Client: The target is an mRNA interferase from Actinomycetes: MADACSSVRAGDVVWAELDPVHGREQGGRRPVVVVSGDDYNALVDTLLFVVPVTSVDRGWPNHVRLTGHLNLDRASWALTEQLRAISRERVHGLAGAVDDETLGRIRTWISTFLDL

The starting design is a 64-residue minibinder: QRFYRLGGNPEIEFEFFKANYKHLKAEGKDNSEAFKEFEKLILAGDKSGESLEKMYKLFKKIVA

The predicted pose of the binder on its target:
Amino acid sequence: MADACSSVRAGDVVWAELDPVHGREQGGRRPVVVVSGDDYNALVDTLLFVVPVTSVDRGWPNHVRLTGHLNLDRASWALTEQLRAISRERVHGLAGAVDDETLGRIRTWISTFLDL
Amino acid sequence: QRFYRLGGNPEIEFEFFKANYKHLKAEGKDNSEAFKEFEKLILAGDKSGESLEKMYKLFKKIVA
């Protein structure tokens, strides 16, 4: 347990195993942006709060274009309306991190949906 | 089938549409008939499932 919290920070983009694709049992690893705060990530060793990432630009204002130090081959967007908790055991690797401005925009959309 | 947004709570779904509505209006993307109908639903504040479904269909047309 010693390094679980140190290996995942707010703004990290990680590969995570999400629910299997319907009709395809391999299911996809998908990038997700970690949006839970570093204090939460340090204290809670079972769950992360994340938003999924897509390479499909649907033009939705709340789909935030990812910028930062990313190991992704294609332009990508955070689906801020799809905030979810995932088990940390579903995280399988680091794909980079968004810059602070991008994380802030993602969190602002989420906060707005929650009327905060 | 309803799409997933923050657990399907009508209050949170309405806030999703309201936030996107404000952003679209600020960007000048408010001239279509679909947007005008969308705006009427937002301003009415009707959070029924029927109203939210209409909002979603209109929203997709506006951003397409």

Where do they meet?

Consultant: The site combines the target's loop residues Trp60, Pro61, Asn62 and Glu81 with its helical Trp109 and Phe113. The binder's first helix lies across them, while its third helix covers the target's Trp60 and Pro61. All structures and outcomes here are computed predictions, with nothing measured at the bench.

Client: The first round is F16E. What does it change?

Consultant: Binder Phe16, in the first helix, rests against the target's Trp60, Asn62, Glu81 and Phe113. Glutamate is a large predicted loss, and the binder can no longer be placed reliably. A negative charge probably suits neither the aromatic surroundings nor the nearby acid. The starting design stays the parent.

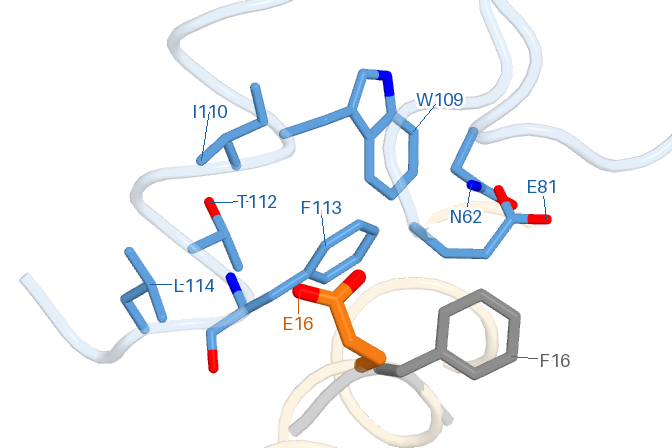
F16E overlaid on the parent's pose near target Asn62, Glu81, Trp109 and Phe113, with the old side chain gray, the new one orange and target residues blue. Dashes in these pictures mark polar contacts in a single prediction; the text counts only contacts that most of the models share.

Client: What about K29R?

Consultant: Binder Lys29 sits in a loop, with no consistent target contact. The mutation scores above the parent and is carried forward. Arg29 hydrogen-bonds to the backbone of target Gly59, perhaps because its longer reach and extra donors find a carbonyl that lysine misses.

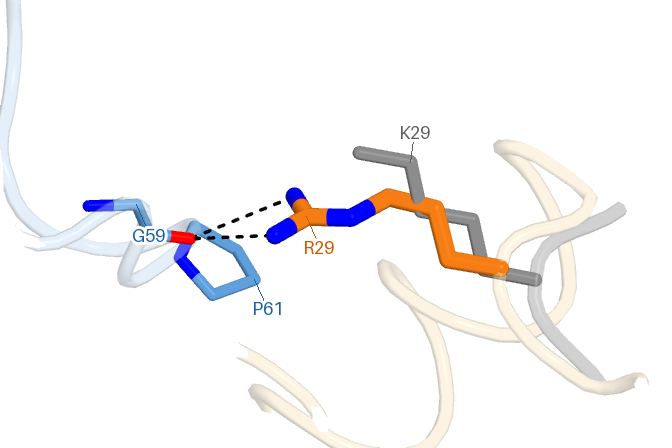
K29R beside target Gly59 and Pro61.

Client: How does F16D fare on that parent?

Consultant: The binder's Phe16 still lies among target Trp60, Asn62, Glu81 and Phe113. Aspartate is computed to be highly unfavorable and leaves the binding arrangement uncertain. As with glutamate, the likely cost is losing the ring and putting a charge where water has little access.

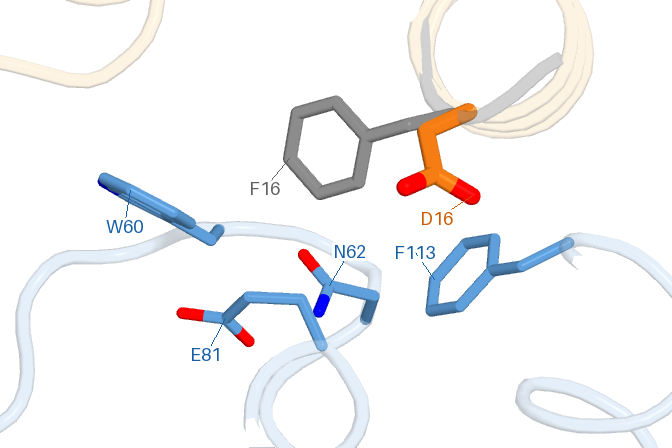
F16D laid onto the parent's pose, with target Trp60, Asn62, Glu81 and Phe113.

Client: And E15K?

Consultant: Glu15, in the binder's first helix, touches target Phe113 and sits near the like charge of target Asp115. Lysine scores below the parent, so it is dropped. It forms a salt bridge with Asp115 but gives up Phe113, which suggests that pairing charges here does not make up for leaving the aromatic residue.

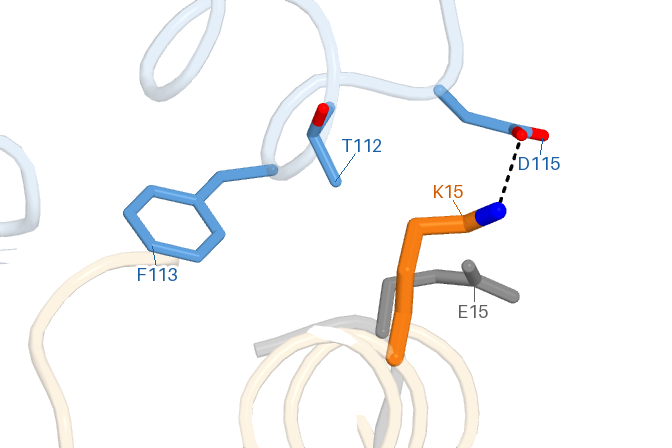
E15K with target Thr112, Phe113 and Asp115.

Client: What happens with R5F?

Consultant: Binder Arg5 is a loop residue that touches target Glu81 in the starting design but has no settled partner in the current parent. Phenylalanine is a predicted gain, making the parent R5F/K29R. The ring lies against target Glu81 and Phe113, plausibly burying more nonpolar surface. Elsewhere, binder Ile12 gains contact with target Phe113 and binder Tyr56 loses target Trp60, so a shift in fit may contribute.

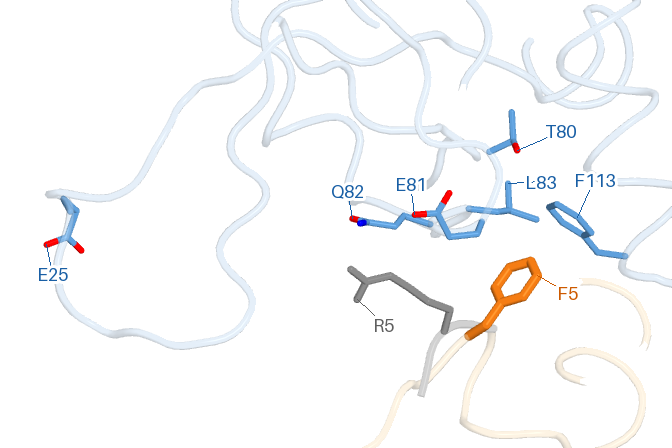
R5F among target Glu25, Glu81, Gln82 and Phe113.

Client: What does N20H do?

Consultant: Asn20, in the binder's first helix, fits against target Pro61, Asn62 and Trp109 and hydrogen-bonds to the Asn62 backbone. Histidine is predicted to weaken binding sharply, and the parent stands. No dependable complex emerges, probably because the bulkier ring cannot reproduce the amide's hydrogen bond in that space.

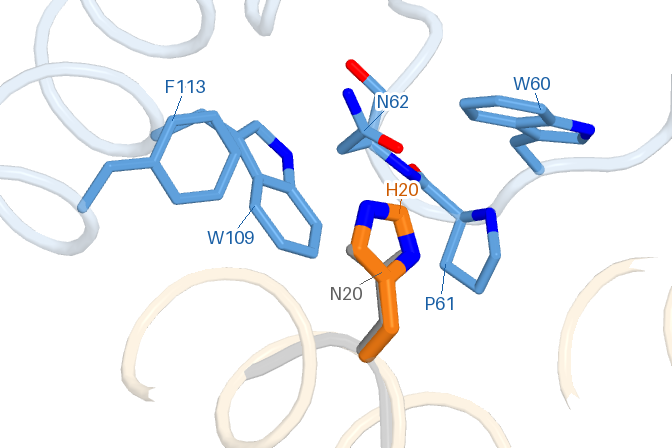
N20H superimposed on the parent's pose, near target Pro61, Asn62 and Trp109.

Client: How about E15R?

Consultant: Binder Glu15 still touches target Phe113, close to the negative Asp115. Arginine is computed to be favorable, and the parent becomes R5F/E15R/K29R. Arg15 keeps the Phe113 contact and hydrogen-bonds to that residue's backbone. Lysine also removes the repulsion yet scores lower, so these contacts seem to matter more than charge alone. Meanwhile, binder Val63 picks up target Gly59, while binder Ile12 and Ala19 lose target Phe113 and Trp109, respectively.

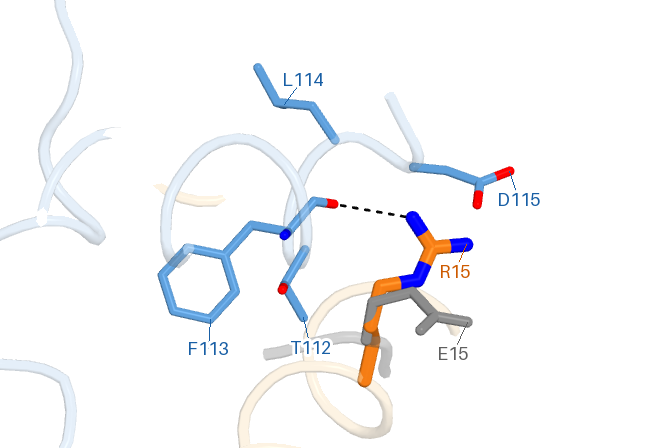
E15R alongside target Thr112, Phe113, Leu114 and Asp115.

Client: What is the prediction for F16W?

Consultant: This replaces the binder ring that meets target Trp60, Asn62, Glu81 and Phe113. It scores far below the parent and is set aside. Trp16 keeps those neighbors except Glu81 and adds a hydrogen bond to Asn62. Together with the acidic variants, this suggests a pocket that needs phenylalanine's size and shape as well as its nonpolar character.

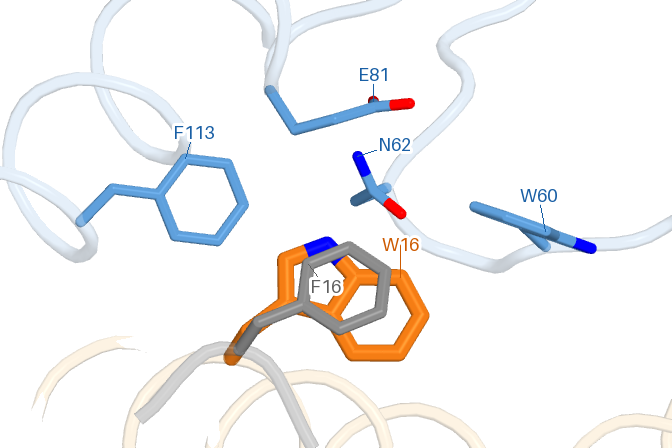
F16W amid target Trp60, Asn62, Glu81 and Phe113.

Client: And the round with V63L?

Consultant: Val63, near the end of the binder's third helix, touches target Gly59 and Trp60. Leucine is expected to hurt, so valine stays. The partners are unchanged, and the contacts therefore don't explain the loss. The shorter side chain may simply fit better against this loop.

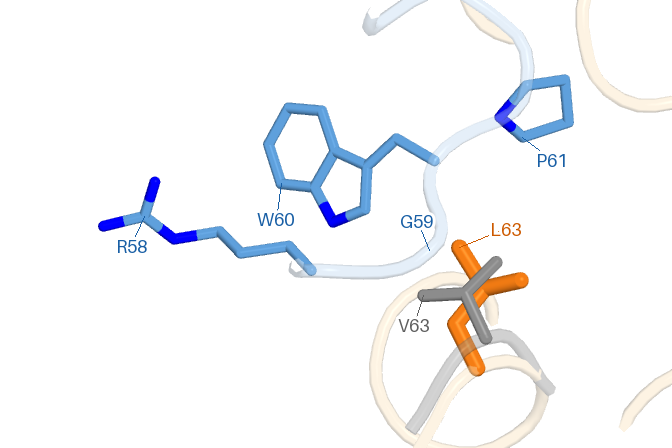
V63L by target Arg58, Gly59, Trp60 and Pro61.

Client: Where does L24V land?

Consultant: Binder Leu24, in the first helix, leans on target Pro61. Valine is a predicted loss and is not kept. It still reaches Pro61, but may cover it less fully, and a side chain that branches so close to the backbone is generally less comfortable in a helix.

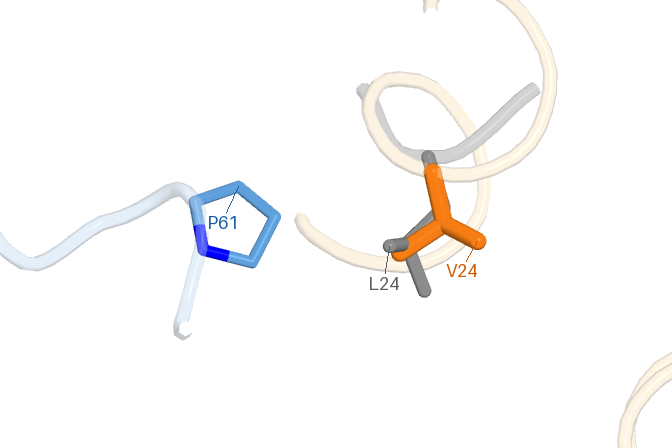
L24V next to target Pro61.

Client: What comes of F59V?

Consultant: Phe59, in the binder's third helix, covers target Trp60 and Pro61. Valine scores about level with the parent, which is retained. Val59 keeps only Trp60, but binder Phe17 now touches target Trp60, binder Ala19 regains target Trp109, and binder Asn20 gains a hydrogen bond to target Asn62. These first-helix contacts may offset the missing ring.

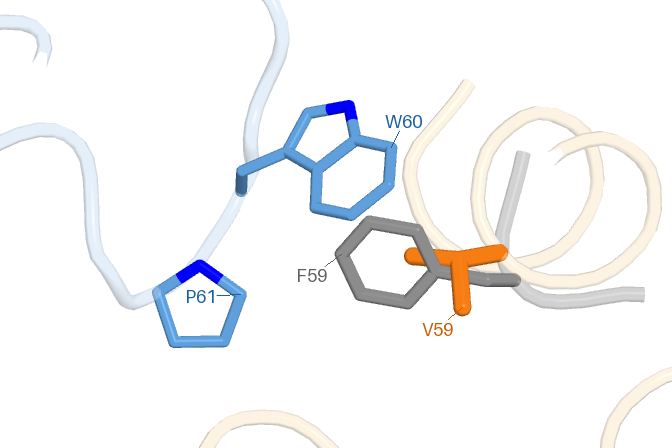
F59V with target Trp60 and Pro61.

Client: How does K60W compare?

Consultant: Binder Lys60, also in the third helix, has no regular contact with the target. Tryptophan there is computed to be unfavorable, so lysine remains. The new ring meets Arg58 and the target's own Trp60. That leaves the loss unexplained, and shows that added contact need not improve a prediction.

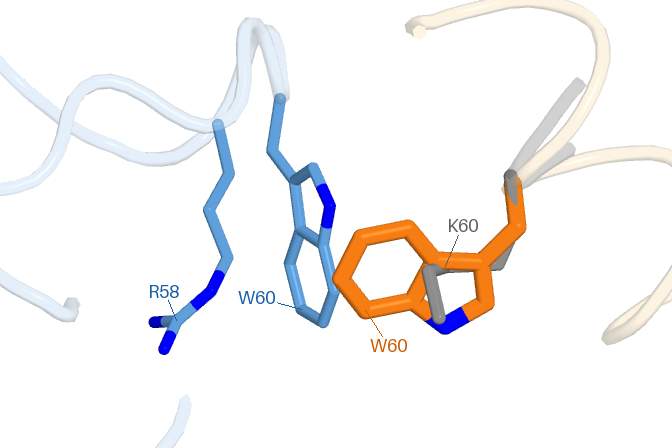
The binder's K60W near the target's Arg58 and Trp60.

Client: What about F59L?

Consultant: The parent's Phe59 again spans target Trp60 and Pro61. Leucine brings a large predicted loss and is discarded. Like valine, it keeps Trp60 and loses Pro61, so that lost contact cannot be the whole reason. Leucine shows none of the gains elsewhere seen with valine, which might account for the difference.

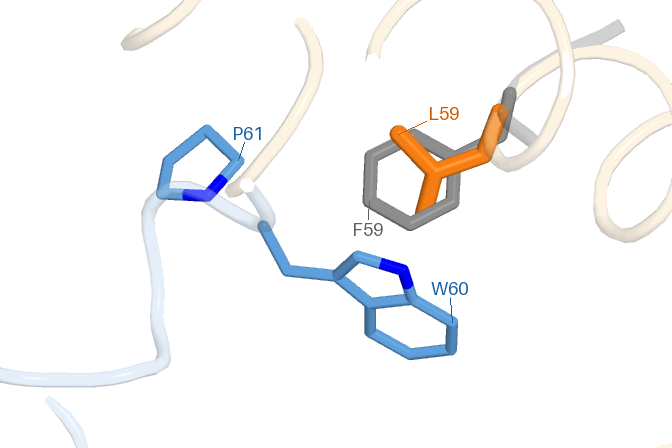
F59L beside target Trp60 and Pro61.

Client: What does Y4W change?

Consultant: Tyr4, in the binder's opening loop, touches target His22. The prediction is essentially unchanged, and the parent keeps tyrosine. Trp4 lies against target Arg24 instead, apparently trading one loop contact for another of similar worth.

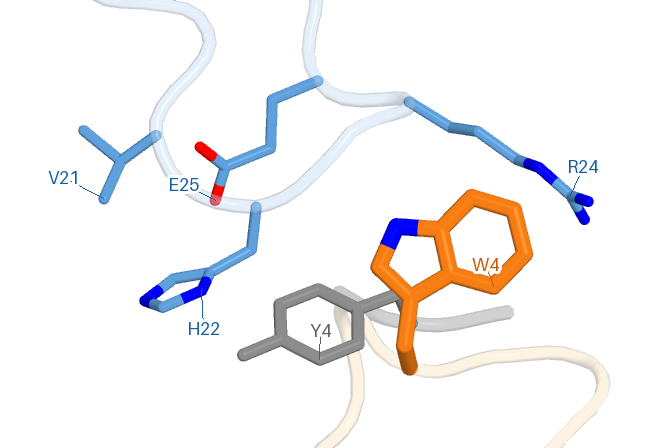
Y4W with target Val21, His22, Arg24 and Glu25.

Client: And F16D, now on R5F/E15R/K29R?

Consultant: Binder Phe16 has the same target neighbors as before: Trp60, Asn62, Glu81 and Phe113. Aspartate again scores far below the parent and is rejected. The binder's position becomes uncertain, suggesting that the gains elsewhere cannot substitute for this ring.

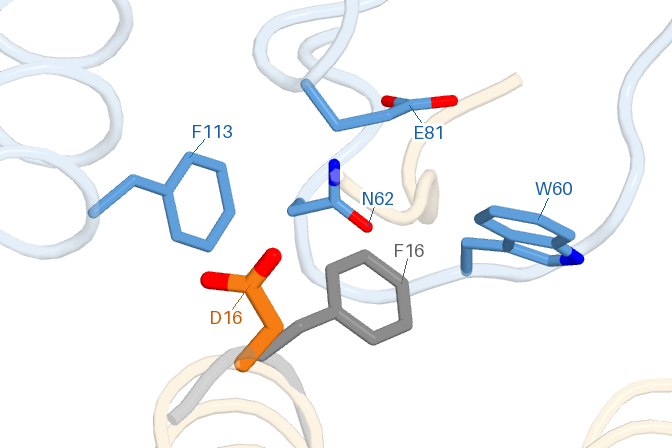
F16D overlaid on the current parent's pose, among target Trp60, Asn62, Glu81 and Phe113.

Client: How does L6F turn out?

Consultant: In this parent, the binder's loop residue Leu6 touches target Glu81. Phenylalanine is computed to be roughly neutral and is not carried forward. It keeps Glu81 and adds target Phe113. Binder Phe3 also reaches Glu81, and binder Tyr56 touches and hydrogen-bonds to target Arg24. Why these additions bring no gain is unclear.

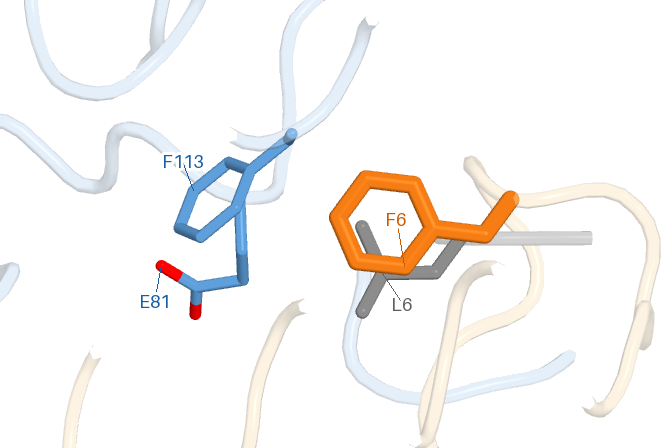
L6F near target Glu81 and Phe113.

Client: Which design is best overall?

Consultant: R5F/E15R/K29R, which scores far above the start and has a confidently predicted interface. Its sequence is: QRFYFLGGNPEIEFRFFKANYKHLKAEGRDNSEAFKEFEKLILAGDKSGESLEKMYKLFKKIVA

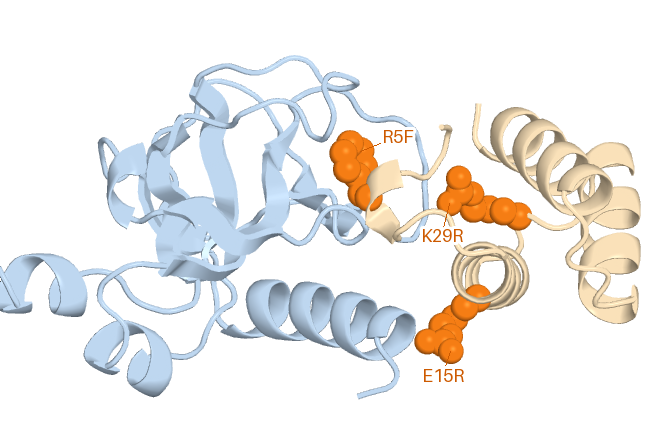
The whole final complex, with the target pale blue, the binder pale orange and the R5F/E15R/K29R side chains as orange spheres.

Client: So what does this target want from a binder?

Consultant: The predictions favor a closely fitted core on the binder's first helix. Position 16 needs phenylalanine against target Trp60 and Phe113, and position 20 a small amide that bonds to the backbone of target Asn62. Binder Leu24 and Val63 suit the target's Gly59 to Pro61 stretch. Binder position 59 accepts phenylalanine or valine, so size alone is a poor guide there.

Around that core, they favor arginines at binder positions 15 and 29, bonding to the target backbone at Phe113 and Gly59. They also favor phenylalanine at binder position 5, although its partners vary: in the final design it lies against target Glu25 and Gln82.

On the binder, they argue against acids or tryptophan at 16, histidine at 20 and leucine at 59 most of all, and also against lysine at 15, valine at 24, tryptophan at 60 and leucine at 63. A new salt bridge or a larger ring is not by itself expected to strengthen binding.